Interviewer: A phenylalanine sits in a loop at this site, right beside an arginine. The target is a DUF2441 domain-containing protein from Rhizobiaceae: MPLYHLAMFPLREGSIIEPGNFGRMLHLYKYATDNGWMVARELAFEMARLRVAPEAPSRLKACYALGSLEEARRYQDTNARFNVMIEVELSEPDAPQHWGYMQHFDGFVQQEFMPAVSIRADAYWSGVGTGDRELVTASGLRVLRMVS

The starting design is a 94-residue minibinder: SLRDEFERIAEELIKSGKFSDEEKKKYIKELRKIIRKLEGDKNPSEEERQSLIQELSRLIEILENSESDDAESYMQANQILNNISSLFKKIEKQ

The two are predicted to dock like this:
Amino acid sequence: MPLYHLAMFPLREGSIIEPGNFGRMLHLYKYATDNGWMVARELAFEMARLRVAPEAPSRLKACYALGSLEEARRYQDTNARFNVMIEVELSEPDAPQHWGYMQHFDGFVQQEFMPAVSIRADAYWSGVGTGDRELVTASGLRVLRMVS
Amino acid sequence: SLRDEFERIAEELIKSGKFSDEEKKKYIKELRKIIRKLEGDKNPSEEERQSLIQELSRLIEILENSESDDAESYMQANQILNNISSLFKKIEKQ
């Protein structure tokens, strides 16, 4: 099954994308000037993982991929307009992984943050939801080709 | 539209890969113009409008404070550009 990743730069075929880029980016967030709600969300999701799915990989130490070209194009259009699409394979296919429903990250809700984020995070790690999913994997991603 | 204006700036920023002083001044001026239009336009909800203004302001701050070849600032700017595009798209669906 082909996998797709959205990268900041074009990458050479055969290159390995190492896990943890998203977590490293969150470490760059400044206390007063960056989106603290994204950091709070990710901490809540990590706490839920430890309760619900401790064998699943941490989002802070993972790579991410999409399971079809159609889903990857929807994700690009919605979340990663300026990134490039690449087709990838897992460098360690037996590494821990989780398919999570991305609906749990939809914004603009009229709900209190703490109860809502807890419900969303529990559902995400329980594999509950509908619509498009993302692969969270402890594996690196080997670049197969750039996708136009 | 404001999204179209933003996307032209974003594409130029990505294409250049650097933040020369002249380009920074140009982009900061255009981004501030978009902020002023958002402050005067009540069509998006207050929460959505403030989120856009916050992200645009973060982008301006990075451009003002970065050196020409700062890879970390470029990575942060790229993420902010994606966030702003995502916000515009969510607003258009409402």

How does it meet that loop?

Designer: Binder Phe6, Ala10 and Ile14 in helix 1 and Leu81 in helix 4 gather around target Phe82, while binder Glu7 and Glu11 form salt bridges with target Arg81. Every structure and binding outcome here is computed, not measured.

Interviewer: What happens with Glu11Ile + Glu72Val + Gln94Lys?

Designer: The predicted effect is neutral, so the start remains the working design. Binder position 11 gives up its salt bridge to target Arg81, Val72 touches target Leu28 as glutamate did, and position 94 stays off the interface. The bridge may be dispensable, or another mutation may offset its loss.

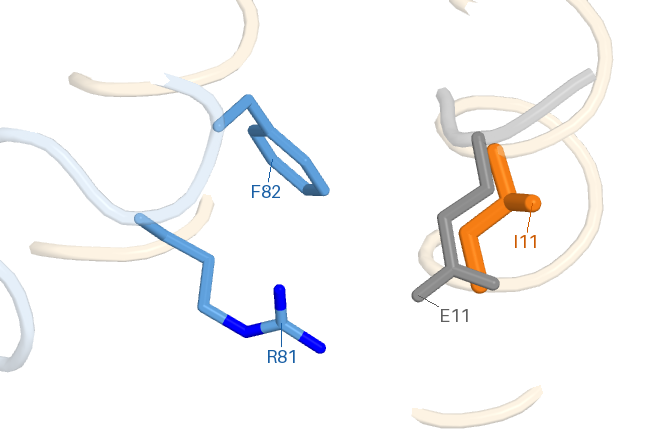
Glu11Ile near target Arg81 and Phe82, with the old side chain gray, the new one orange and target residues blue. Throughout, dashed lines are the polar contacts of just the one model drawn; a bond that most other predictions lack is treated as absent in the text.

Interviewer: And Glu72Asp alone?

Designer: It is expected to enhance affinity and becomes the working design. Either acid at this helix 4 position rests against target Leu28, but binder Tyr74 now also reaches target Met8. Perhaps the shorter side chain lets the helix settle more closely.

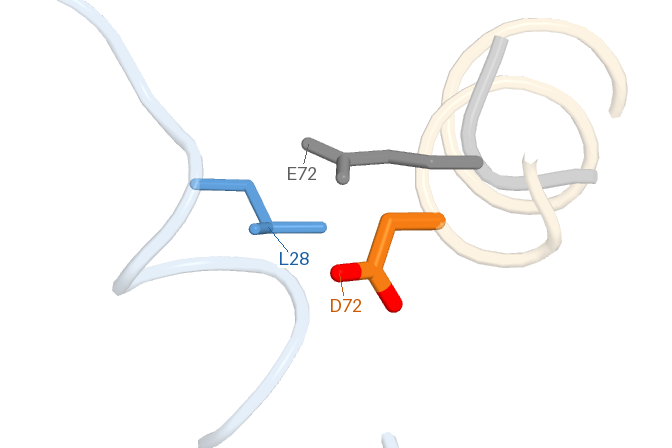
Glu72Asp beside target Leu28.

Interviewer: What about Ile14Val + Asn78Phe?

Designer: This candidate is expected to be a stronger binder, and both mutations carry forward. Binder Val14 still meets target Phe82. In helix 4, Asn78 touched target Met8 and hydrogen-bonded to target Asn83; the phenylalanine lies against both, plus target Phe82. Burying a ring there plausibly repays the lost bond, though neither mutation is isolated.

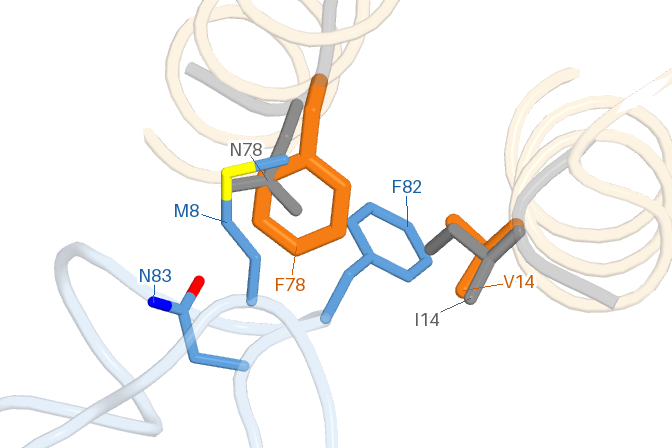
Asn78Phe and Ile14Val with target Met8, Phe82 and Asn83.

Interviewer: How does Gly17Gln + Glu47Ile + Gln76Arg fare?

Designer: The predicted effect is positive, and all three join the working design. Gln17, in a binder loop, gains contact with target Phe9, while position 47 in helix 3 mostly withdraws from target Gln110. In helix 4, Gln76 touched target Leu28 and hydrogen-bonded to its backbone. Arginine instead stretches along target Leu28, Tyr29 and Lys30 and forms a salt bridge with target Asp34. That pairing may outweigh the nearby lysine's like charge, but the gain belongs to the set.

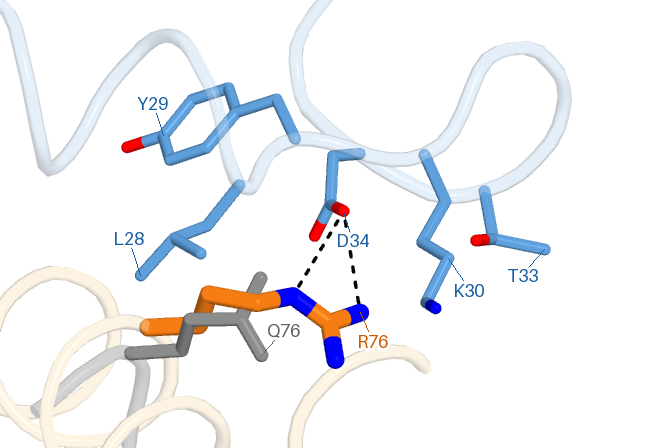
Gln76Arg among target Leu28, Tyr29, Lys30 and Asp34.

Interviewer: What does Gln17Thr do?

Designer: It is expected to reduce affinity, so glutamine stays. The binder loop loses its contact with target Phe9, possibly because the short, branched threonine cannot reach the ring.

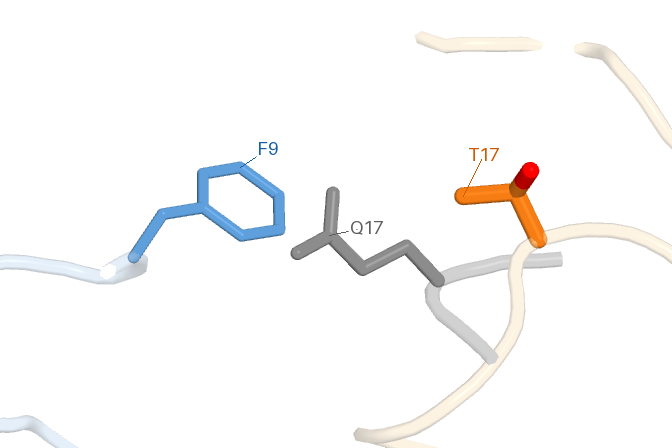
Gln17Thr with target Phe9.

Interviewer: And Gln17Glu?

Designer: The predicted effect is again negative, and the mutation is dropped. Glutamate matches glutamine in length yet also loses target Phe9, so reach alone is not enough. A charged group may prefer water to an aromatic surface that a neutral amide tolerates.

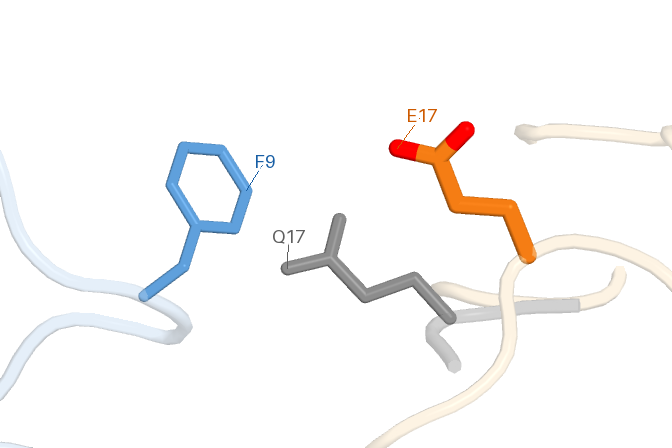
Gln17Glu with target Phe9.

Interviewer: What comes of Arg76Tyr + Phe78Trp + Ser86Gln?

Designer: This is expected to be a much weaker binder and is set aside. Binder Tyr76 replaces the salt bridge to target Asp34 with a hydrogen bond. Trp78 keeps target Met8 and finds target Phe9, but leaves target Phe82 and Asn83. Farther along helix 4, Gln86 loses serine's hydrogen bond to the backbone of target Thr78. Any of these could contribute.

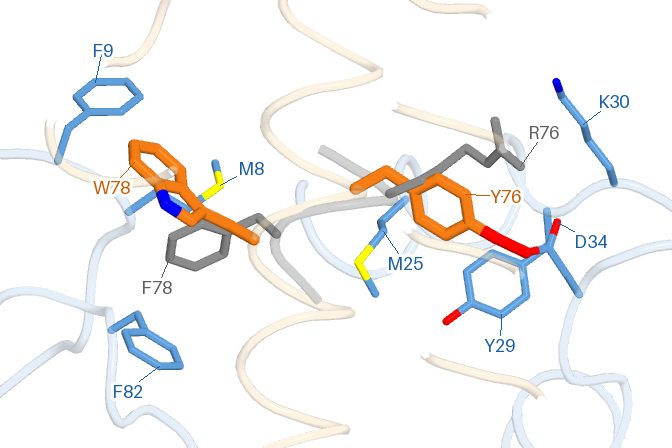
Arg76Tyr and Phe78Trp with target Met8, Phe9, Tyr29, Asp34 and Phe82.

Interviewer: How about Arg58Val + Ser85Ala?

Designer: The pair is expected to enhance affinity and enters the working design. In helix 3, Arg58 lay along target Thr33, Asp34 and Asn35, with a backbone hydrogen bond; valine touches only the aspartate. In helix 4, Ala85 keeps serine's contact with target Arg81 and adds target Phe82. New hydrogen bonds link binder Glu55 to target Asn35, and binder Asn83 to target Tyr29. Alanine favors helices and suits a nonpolar neighbor, which may help, but its share is unknown.

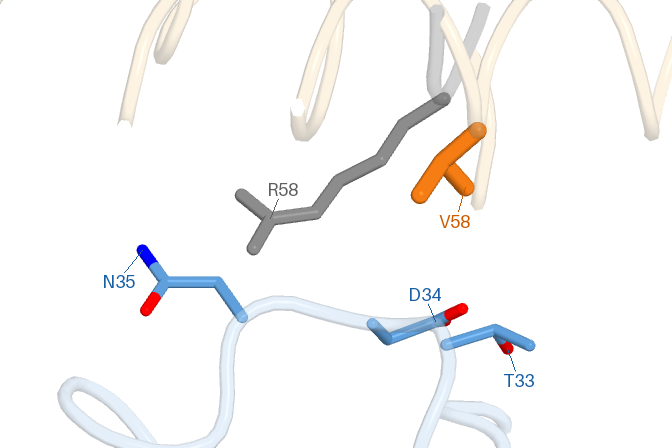
Arg58Val beside target Thr33, Asp34 and Asn35.

Interviewer: What follows from Glu55Lys + Arg76Ile?

Designer: The predicted effect is negative, so neither is kept. In helix 3, Lys55 trades the hydrogen bond to target Asn35 for a salt bridge with target Asp34. Binder Ile76 still touches target Leu28 and Tyr29 but cannot pair with that aspartate. Supplying the charge from another helix apparently does not cover the losses.

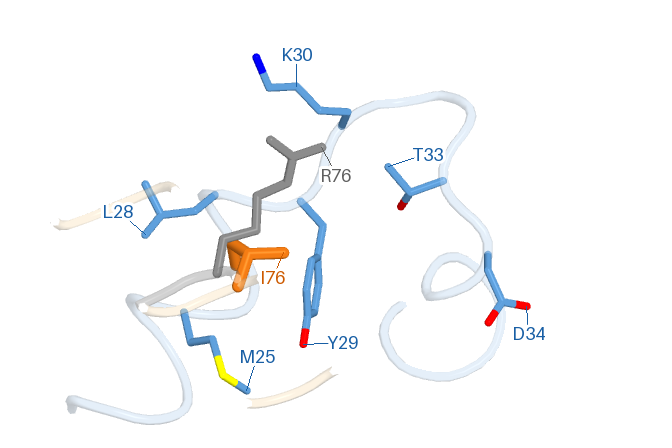
Arg76Ile among target Leu28, Tyr29, Lys30 and Asp34.

Interviewer: And Gln17Gly + Arg76Gln + Lys89Arg?

Designer: They are expected to reduce affinity sharply, leaving the working design unchanged. Binder position 17 loses what is by now only a glancing contact with target Phe9. Gln76 returns to the backbone of target Leu28 and gives up target Asp34. In helix 4, Arg89 bonds to the backbone of target Asp77, whereas lysine paired with its charge. Losing these salt bridges is a plausible cause.

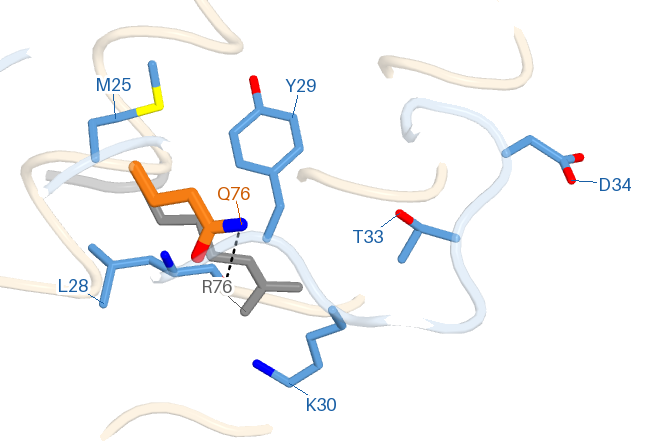
Arg76Gln with target Leu28, Tyr29, Lys30 and Asp34.

Interviewer: What about Arg76His + Gln79Trp + Asn82Met, all in helix 4?

Designer: The predicted effect is strongly negative, and none carries forward. Binder Gln79 touched target Met25 and Tyr29, and tryptophan adds target Phe22 and Met38. However, His76 offers target Asp34 only a hydrogen bond. Binder Met82 loses asparagine's hydrogen bonds to target Asn83 and to the backbone of target Arg81 and Phe82. Extra nonpolar contact seems a poor substitute for these polar links.

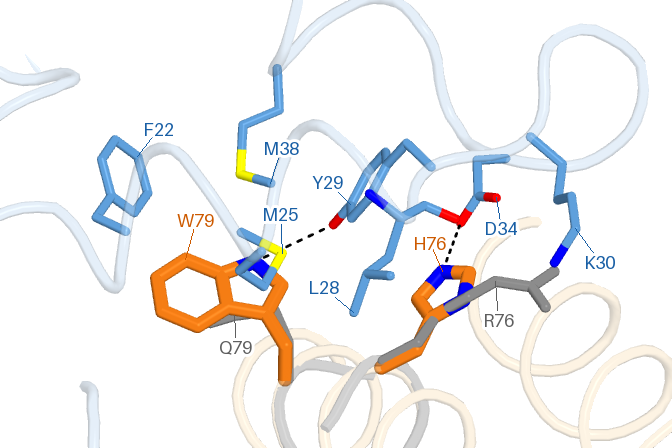
Arg76His and Gln79Trp with target Phe22, Met25, Tyr29, Asp34 and Met38.

Interviewer: How does Phe6Ile + Leu81Ala compare?

Designer: It is expected to be a weaker binder than the working design, which stands. Both original residues touch target Phe82; binder Ala81 still does, but Ile6 does not. Binder Glu7 also loses its bridge to target Arg81. The smaller side chains probably leave the target's ring less enclosed.

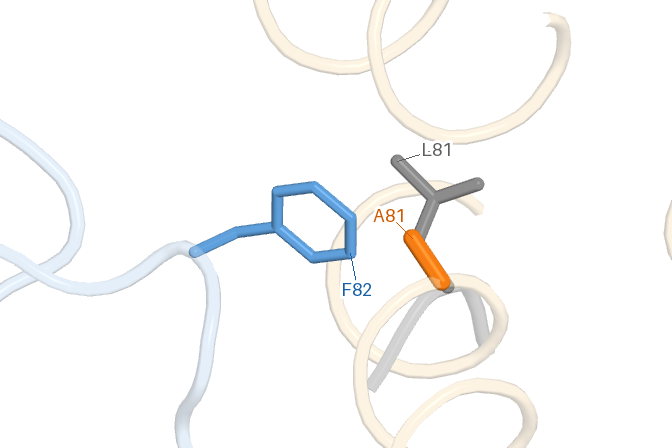
Leu81Ala beside target Phe82.

Interviewer: What does Glu7Gln + Arg76Glu give?

Designer: A strongly negative predicted effect, so both are discarded. Binder Gln7 touches target Phe82, but neither it nor Glu11 now forms a salt bridge with target Arg81. Binder Glu76 pairs with target Lys30 while abandoning target Leu28, Tyr29 and Asp34. Satisfying the lysine appears to be worth less than what is surrendered.

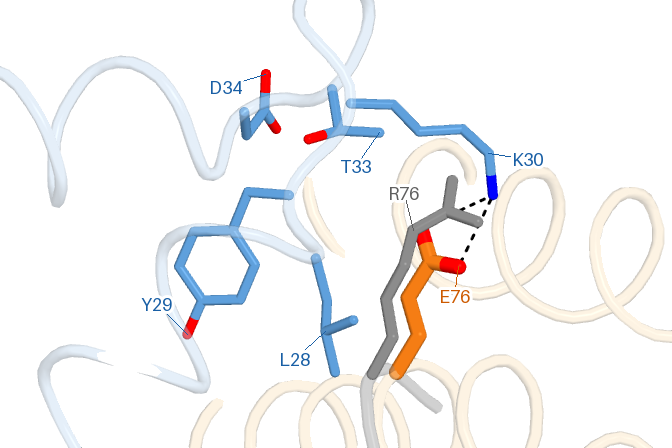
Arg76Glu among target Leu28, Tyr29, Lys30 and Asp34.

Interviewer: And Gln79Lys + Ala85Arg + Ser86Pro?

Designer: This candidate is expected to be a far weaker binder and is not adopted. Binder Lys79 keeps target Met25 but loses target Tyr29. Arg85 gains a salt bridge to target Asp77, yet leaves target Phe82 and brings positive charge close to target Arg81. Pro86 loses the hydrogen bond to target Thr78 and, lacking a backbone NH, may distort helix 4.

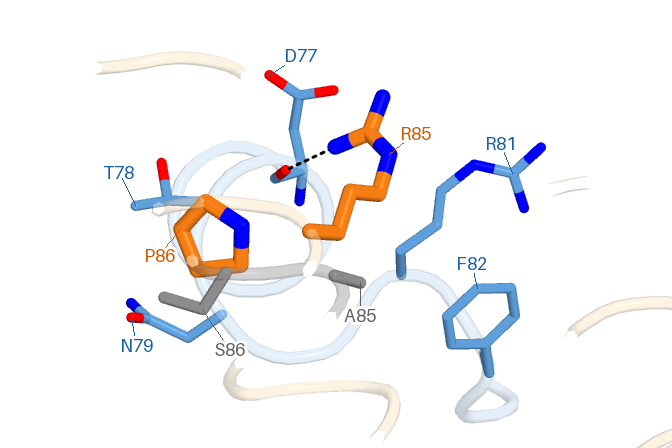
Ala85Arg and Ser86Pro with target Asp77, Thr78, Arg81 and Phe82.

Interviewer: What happens with Gln54His + Ser86Gly?

Designer: Together they are expected to reduce affinity, so neither stays. In helix 3, His54 turns a faint contact with target Thr33 into a backbone hydrogen bond. Binder Gly86 has no hydroxyl for target Thr78 and may loosen its helix, which could outweigh that gain.

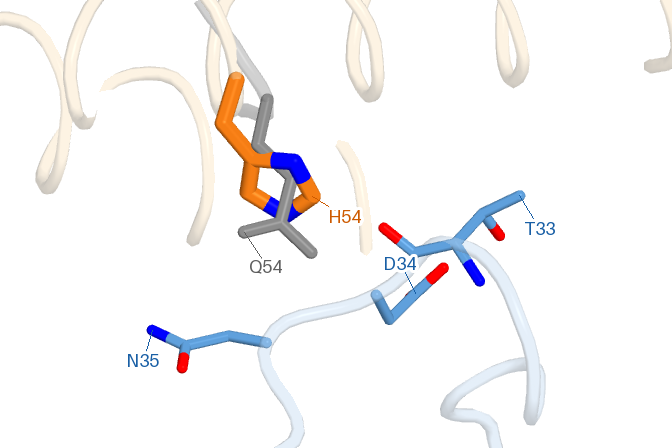
Gln54His near target Thr33, Asp34 and Asn35.

Interviewer: How about Phe6Leu + Gln79Phe + Lys89Leu?

Designer: The predicted effect is strongly negative, and the working design holds. Binder Phe79 adds target Phe22 and Met38, as tryptophan did. But Leu6 loses target Phe82, and Leu89 exchanges the salt bridge to target Asp77 for contact with target Thr78. Whether the new ring is harmful or simply outweighed remains open.

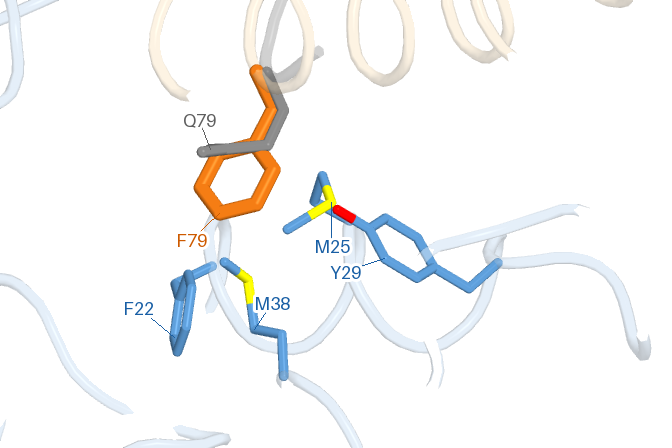
Gln79Phe among target Phe22, Met25, Tyr29 and Met38.

Interviewer: Which design comes out best overall?

Designer: The one carrying Ile14Val + Gly17Gln + Glu47Ile + Arg58Val + Glu72Asp + Gln76Arg + Asn78Phe + Ser85Ala. It is expected to be a much stronger binder than the start, and its interface is modelled with confidence. Its sequence is: SLRDEFERIAEELVKSQKFSDEEKKKYIKELRKIIRKLEGDKNPSEIERQSLIQELSVLIEILENSESDDADSYMRAFQILNNIASLFKKIEKQ

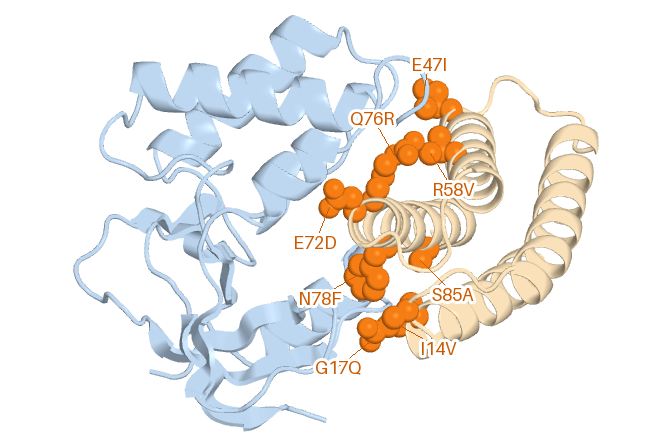
The final complex, with the target pale blue, the binder pale orange and side chains that differ from the start as orange spheres.

Interviewer: So what does this target want from a binder?

Designer: The predictions favor a nonpolar pocket for target Phe82, built from binder Phe6, Ala10, Val14, Phe78, Leu81 and Ala85, with acids at 7 and 11 facing target Arg81. Along helix 4, they favor hydrogen bonds from Asn82 and Ser86 to the target backbone, Lys89 against target Asp77, and Arg76 reaching across target Leu28 and Tyr29 to Asp34. Binder Tyr74 and Met75 cover target Met8.

Single mutations support aspartate over glutamate at binder position 72, and glutamine over threonine or glutamate at 17. The rest is inferred from contacts and combined mutations. With that caution, the predictions favor avoiding smaller side chains at 6 and 81, replacements for Arg76, proline or glycine at 86, and aromatic bulk gained while polar anchors are given up.